# Nanobody mutations against a MarR-type protein

The target is an HTH marR-type domain-containing protein from Bacteroidales, possibly just one domain of it.

Target sequence: MDNHCIHKVHAIFRAVIEFERALEDTFNMNINELMLLCMLANTESLLAGEIACEMGLTRSNASKVIAALERKGYLKRQTCKHDSRCQRCSITENGRKQMEHINCKSFPTPPDLAAIIAQE

Starting nanobody, numbered sequentially like the target: QVQLVESGGGLVQAGGSLRLSCAASGSLSHVVLMGWYRQAPGKQRELVAAIRRFWGPIYADSVKGRFTISRDNAKNTVYLQMNSLKPGDTAVYYCNLKQFRSDEKYAYWGQGTQVTVSS

The predicted pose of the binder on its target:
Amino acid sequence: MDNHCIHKVHAIFRAVIEFERALEDTFNMNINELMLLCMLANTESLLAGEIACEMGLTRSNASKVIAALERKGYLKRQTCKHDSRCQRCSITENGRKQMEHINCKSFPTPPDLAAIIAQE
Amino acid sequence: QVQLVESGGGLVQAGGSLRLSCAASGSLSHVVLMGWYRQAPGKQRELVAAIRRFWGPIYADSVKGRFTISRDNAKNTVYLQMNSLKPGDTAVYYCNLKQFRSDEKYAYWGQGTQVTVSS
């Protein structure tokens, strides 16, 4: 890997850190929580194993993200009808309101992240 | 309990086009991927294109710009538009579906449809 690649990788890394800091300050959520909330807003429900797999998280880390959204009142869970080990997660009305709030608020993308995303 | 029915294969001359369809039926739950693989005689089965539920489509490098995958959610059907076909695209094309049931991921395959591209 040459010097140009690592500079670009590090710039992306810093931009993501800045984005997450701004996200936490504004909405009290981290990137994984926002991503899960977004996924839930676009489907009826998600299985806990599905969440871990699709987000590239360990089951433990996915469980922490699920619990955080549940504590905030944005996610509800139900045991699956035919399998007591299966957990089904769905968005709550407050979760939908939070997604609408995030979508309506002009939330600036950090300049470094915007420049990197704009590259094709 | 999940059935995948492919259609649209056949014989076509190089430079021509075909459109493959794959209709999914049965016990569909939390489908996360639908797509196409192909296998030529004596070769390993390889990914051609897939649509993921939450992520953009994936294409093999050899088909980018020539093939387009699309999905009709209401019909649980995925389509592969194959343009600018080459003899090297000759293979059996298999529909693939992946879904979650009770926290486990399952994969399903169609019977395959032959695509033959003549010089």

All structures and binding changes here were predicted by computation, not observed in experiments.

## 1. Arg101Tyr

The mutation replaced Arg101, a CDR3 residue that only grazed target Leu47, with a neutral aromatic. Computed binding went down sharply, and the mutant could not be placed reliably on the target. So faint a contact does not explain the loss. Arginine may have supported the loop's shape or complemented nearby acidic target residues.

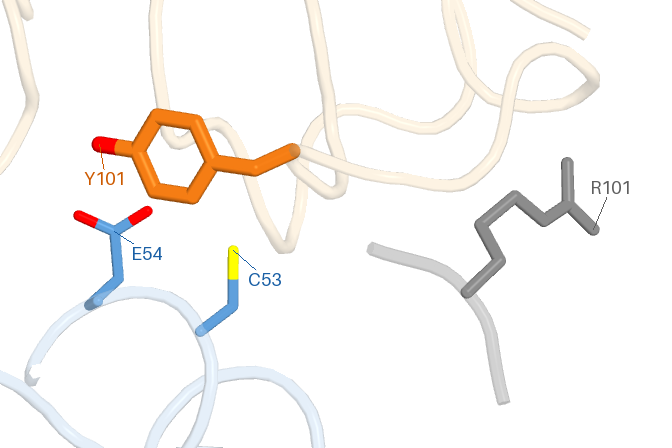
Arg101Tyr laid onto the earlier pose near target Cys53 and Glu54, with the old side chain gray, the new one orange and target residues blue. These views use one predicted model apiece and draw its polar contacts as dashes; some don't hold up in repeat predictions, and the text doesn't count them.

## 2. Phe54Arg

In CDR2, Phe54 rested against target Met39 and Leu46. Changing it to arginine brought a large predicted loss and left the binding mode uncertain. Methionine and leucine offer a greasy surface, which probably suited a phenyl ring much better than a charged group.

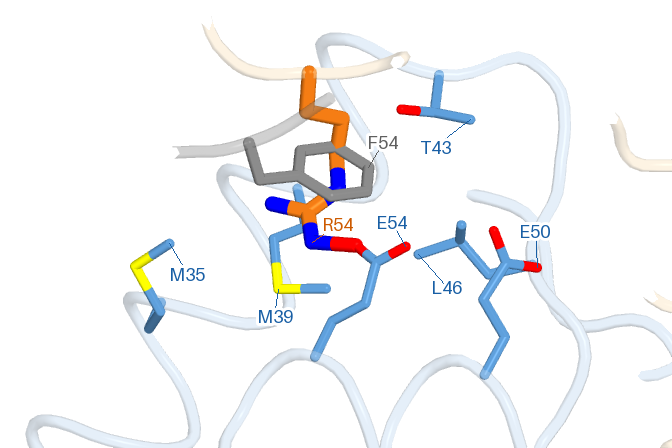
Phe54Arg with target Met35, Met39, Thr43, Leu46, Glu50 and Glu54.

## 3. Ser102Thr

Ser102 in CDR3 made a hydrogen bond to target Asp83. Threonine kept the hydroxyl and added a methyl group. Computed binding fell steeply, and no dependable complex emerged. A branch so near the backbone may have crowded the site or bent the loop.

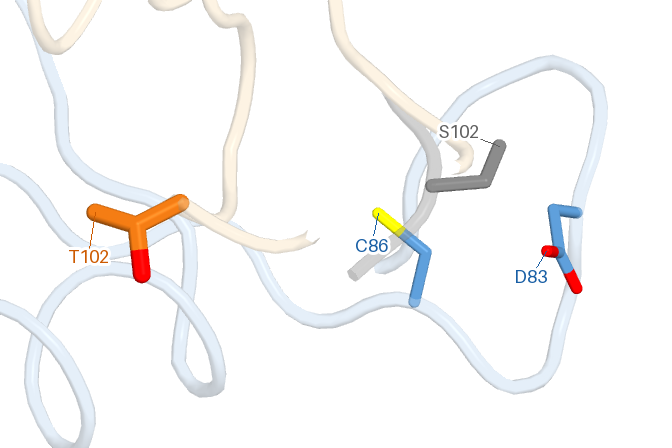
Ser102Thr laid onto the earlier pose beside target Asp83 and Cys86.

## 4. Arg53Tyr

Arg53 in CDR2 formed a salt bridge with target Glu50 and a hydrogen bond with target Thr43. With tyrosine there, computed binding went down and the nanobody's placement became doubtful. Tyrosine can donate a hydrogen bond, but it lacks the positive charge that probably mattered beside the glutamate.

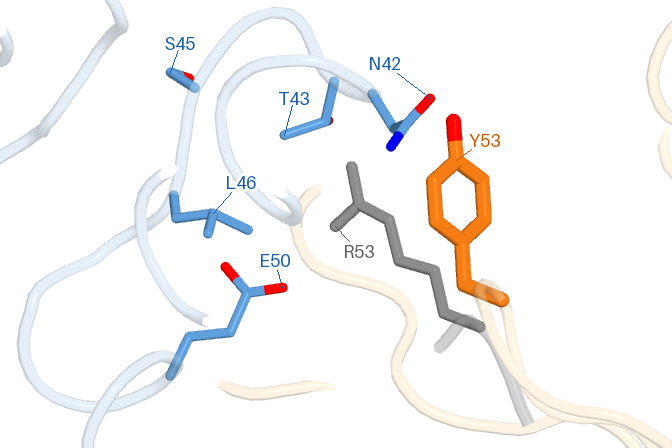
Arg53Tyr laid onto the earlier pose among target Asn42, Thr43, Ser45, Leu46 and Glu50.

## 5. Phe100Arg

This mutant put arginine in place of CDR3's Phe100, which lay across the target helix at Gly49, Glu50 and Cys53. The predicted loss was large, with no trustworthy docking arrangement. Glycine leaves a helix surface open to a flat ring, and a nearby glutamate apparently did not make arginine an adequate substitute.

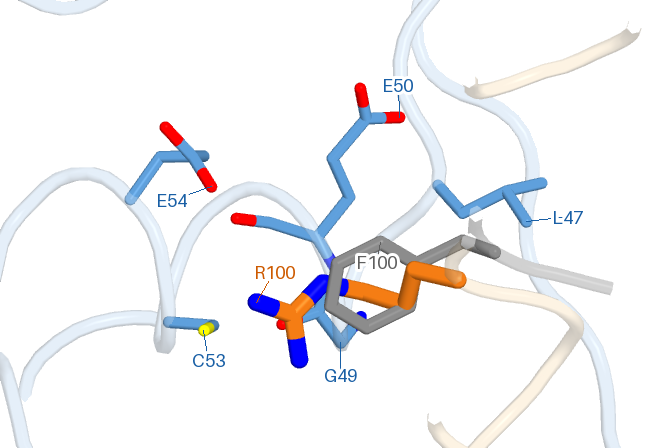
Phe100Arg laid onto the earlier pose with target Leu47, Gly49, Glu50, Cys53 and Glu54.

## 6. Asp103Ile

Asp103 in CDR3 hydrogen-bonded to the backbone of target Gly49, and held target Arg59 through a salt bridge and a hydrogen bond from its own backbone. The isoleucine mutant gave a predicted gain and became the running best.

Ile103 found different partners, nestling against Arg85 and Cys86 in a target loop. Elsewhere, binder Phe54 gained contact with target Glu54, while binder His30 left target Ser45. Exposed salt bridges compete with water, so nonpolar packing may have been worth more than the polar contacts it replaced.

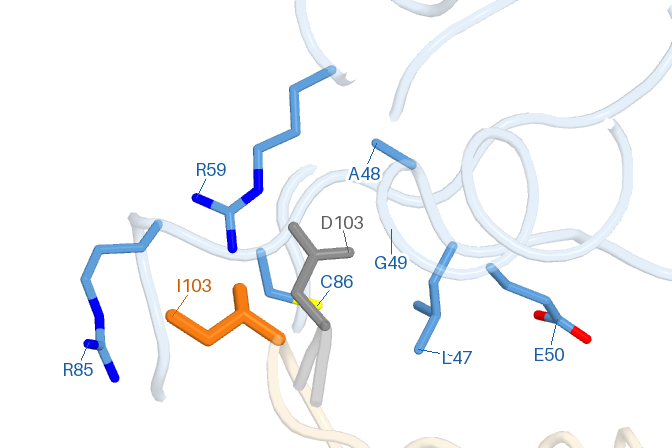
Asp103Ile with target Leu47, Ala48, Gly49, Glu50, Arg59, Arg85 and Cys86.

## 7. Ser102Asp

In the running best, now carrying Ile103, Ser102 both touched and hydrogen-bonded to target Asp83. Aspartate in its place sent computed binding far down, and the complex could not be modelled with confidence. The mutation removed a hydrogen-bond donor and probably set one negative charge against another.

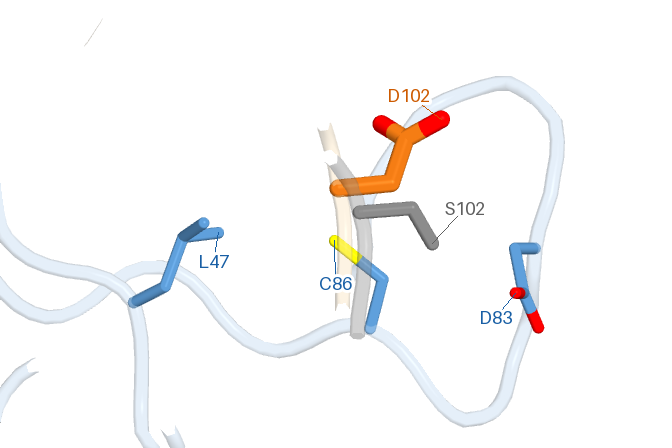
Ser102Asp near target Leu47, Asp83 and Cys86.

## 8. Val32Ile

Val32 in CDR1 leaned on target Glu50 and Glu54, and isoleucine lengthened it by one carbon. Computed binding went up, so Ile32 joined Ile103 in the running best. The partners stayed the same. Glutamates have nonpolar stems beneath their charged tips, and isoleucine may have covered these more fully than valine.

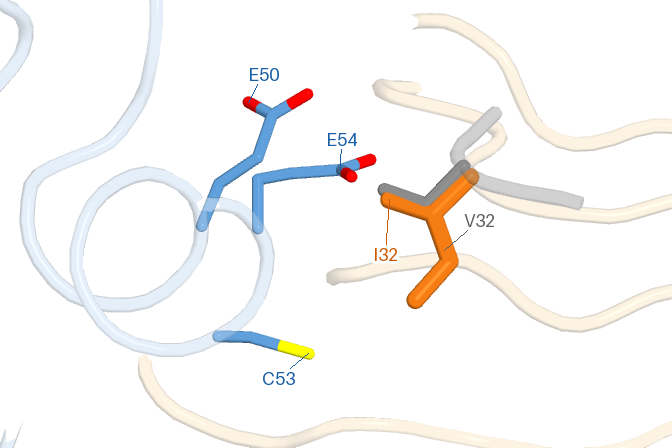
Val32Ile beside target Glu50, Cys53 and Glu54.

## 9. Ile32Tyr

The new Ile32, lying against target Glu50 and Glu54, was next exchanged for tyrosine. Computed binding was essentially unchanged, and the running best kept isoleucine. Tyr32 merely brushed target Glu54. The contacts do not explain why that cost nothing, and they caution against reading this position purely in terms of packing.

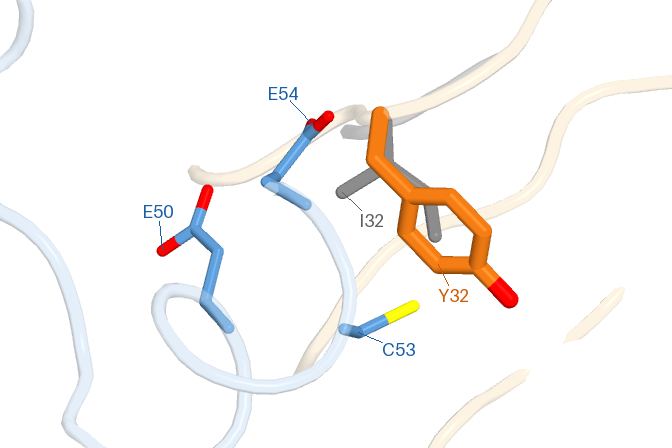
Ile32Tyr beside target Glu50, Cys53 and Glu54.

## 10. Arg53Phe

Phenylalanine replaced Arg53, which still bonded to target Thr43 and paired with target Glu50. A large predicted loss followed, and the mutant's position on the target was unresolved. Phenylalanine offers neither charge nor a hydrogen-bond donor, so it probably left these polar groups unsatisfied.

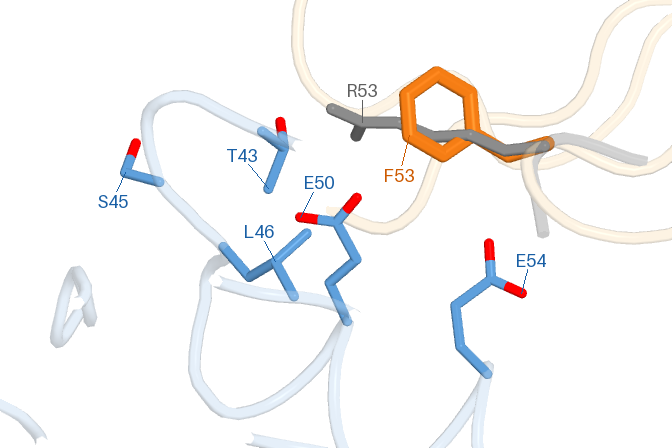
Arg53Phe laid onto the earlier pose among target Thr43, Ser45, Leu46, Glu50 and Glu54.

## 11. Trp55Tyr

Trp55 in CDR2 sat against target Met35 and hydrogen-bonded to the side chain and backbone of target Glu54. The smaller tyrosine produced a predicted gain and was carried forward with Ile32 and Ile103.

Tyr55 kept the Met35 contact but not the hydrogen bonds. Meanwhile, binder Arg53 released target Thr43 and added a salt bridge to target Glu54. The smaller ring may have freed that glutamate for a charged partner, so the benefit could have come through a neighboring residue.

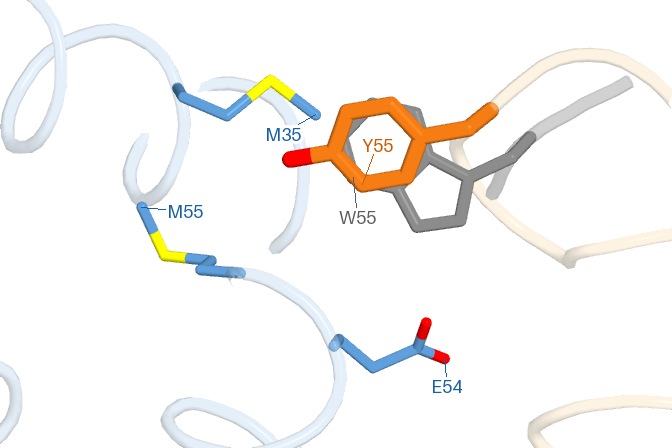
Trp55Tyr with target Met35, Glu54 and Met55.

## 12. Ser102Asp

This mutation was repeated on the running best containing Ile32, Tyr55 and Ile103, where Ser102 hydrogen-bonded to target Asp83 and touched both Asp83 and Cys86. Computed binding again dropped a long way.

Asp102 made no lasting contact with the target. Binder His30 lost its hydrogen bond to target Arg88, binder Arg53 switched from target Glu54 back to Thr43, and binder Ile32 reached target Cys53. Repulsion from Asp83 plausibly displaced the loop and disturbed the wider interface.

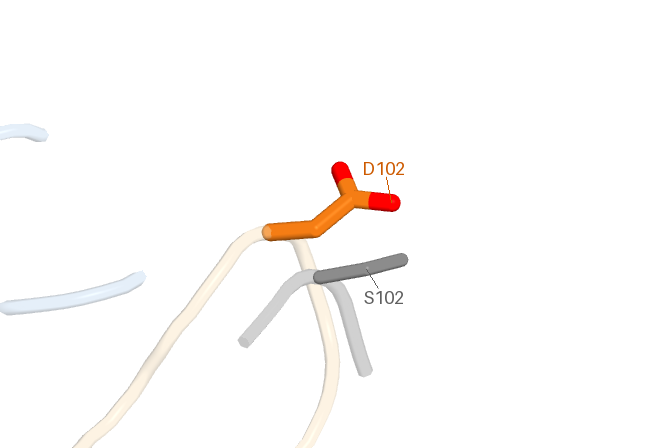
Ser102Asp with the old binder laid onto the new pose, and no target residue close enough to be drawn.

## 13. His30Arg

His30 in CDR1 lay against target Leu46, Leu47 and Glu50, with hydrogen bonds to Glu50 and Arg88. Substituting arginine left computed binding about level, and histidine stayed in the running best.

Arg30 touched target Leu47 and Glu50, formed a salt bridge with Glu50 and hydrogen-bonded to Ser45, including its backbone. However, it also brought positive charge close to target Arg88. Binder Lys105 gained contact with target Cys53, while binder Ile32 and Ser102 lost their packing against target Glu50 and Asp83, respectively. These changes probably cancelled out.

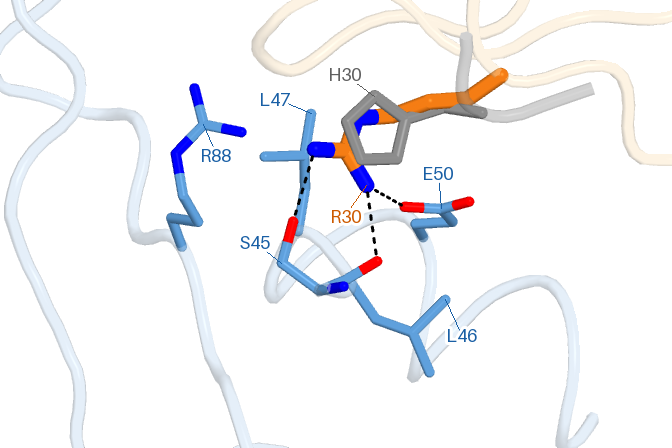
His30Arg with target Ser45, Leu46, Leu47, Glu50 and Arg88.

## 14. Phe54Leu

Phe54, by now touching target Met39, Leu46 and Glu54, was changed to leucine. The result was a large predicted loss and no convincing bound arrangement. Since leucine failed as arginine had, hydrophobicity alone seemed insufficient. The breadth and flatness of the ring probably mattered too.

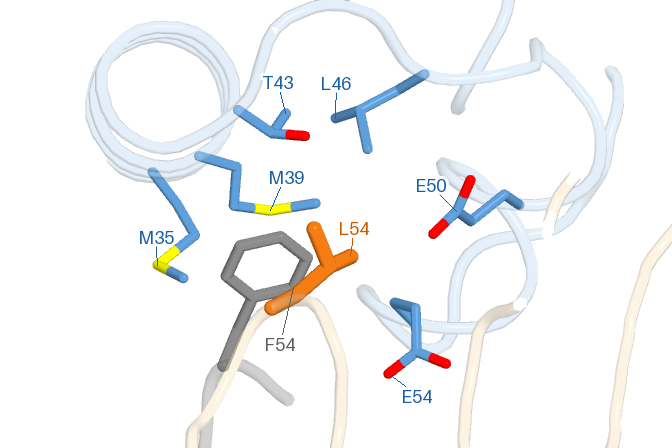
Phe54Leu with target Met35, Met39, Thr43, Leu46, Glu50 and Glu54.

## 15. Arg53Gln

Glutamine, polar but neutral, replaced Arg53 and its salt bridges to target Glu50 and Glu54. Computed binding went down. Gln53 only skimmed target Thr43, Glu50 and Glu54. Together with the tyrosine and phenylalanine mutants, this suggested that the site needed arginine's positive charge, and perhaps its reach.

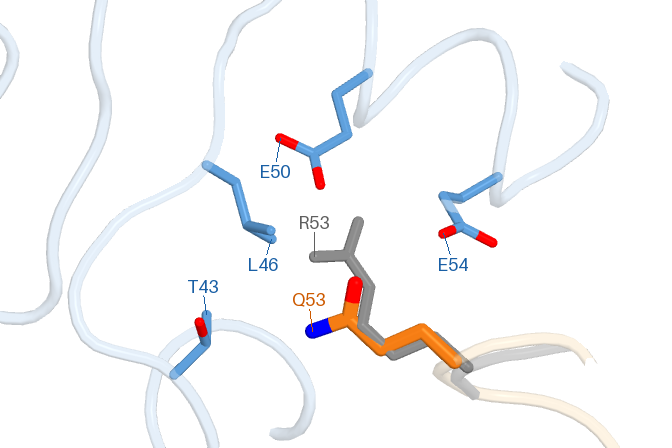
Arg53Gln with target Thr43, Leu46, Glu50 and Glu54.

## 16. Ile103Trp

Ile103, set against target Arg85 and Cys86, was enlarged to tryptophan. This gave a predicted loss, so isoleucine was retained. Trp103 lay against target Arg59 and Arg85 and hydrogen-bonded to the Arg85 backbone, but lost Cys86. Binder Ser102 also stopped packing against target Asp83. The bulky ring may have spoiled the close fit that isoleucine allowed.

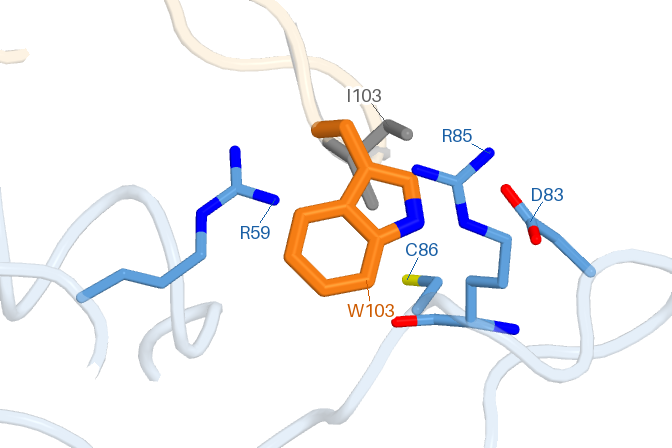
Ile103Trp with target Arg59, Asp83, Arg85 and Cys86.

## What the predictions favor

The best design overall was mutant 11, combining Val32Ile, Trp55Tyr and Asp103Ile. Its predicted gain over the starting nanobody was large, although confidence in its modelled interface was only moderate.

Final sequence: QVQLVESGGGLVQAGGSLRLSCAASGSLSHVILMGWYRQAPGKQRELVAAIRRFYGPIYADSVKGRFTISRDNAKNTVYLQMNSLKPGDTAVYYCNLKQFRSIEKYAYWGQGTQVTVSS

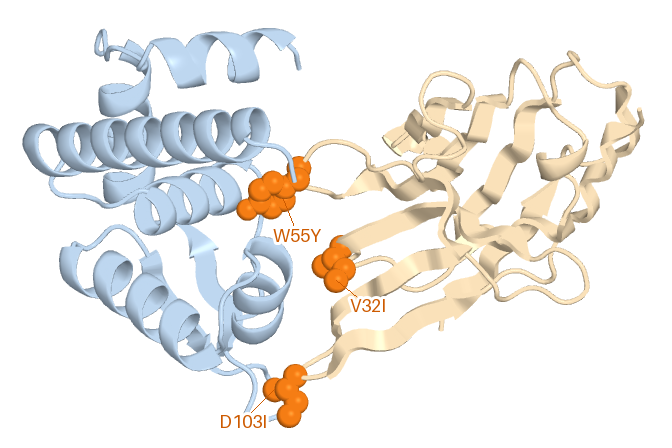
The whole final complex, with the target pale blue, the binder pale orange and side chains that differ from the start as orange spheres.

The predictions favored a binder that paired target Glu50 and Glu54 with Arg53 and surrounded that charge with ring contacts: Phe54 on target Met39 and Leu46, Tyr55 on Met35, and Phe100 across Gly49, Glu50 and Cys53. At the target loop, they favored the small hydroxyl of Ser102 facing Asp83 and the medium-sized, nonpolar Ile103 against Arg85 and Cys86. CDR1 was more tolerant, accepting histidine or arginine at binder position 30, and isoleucine or tyrosine at 32.

On the binder, the predictions argued against neutral residues at 53, arginine or leucine at 54, arginine at 100, branching or negative charge at 102, and tryptophan's bulk at 103. They also favored keeping Arg101 over tyrosine, even though it scarcely touched the target.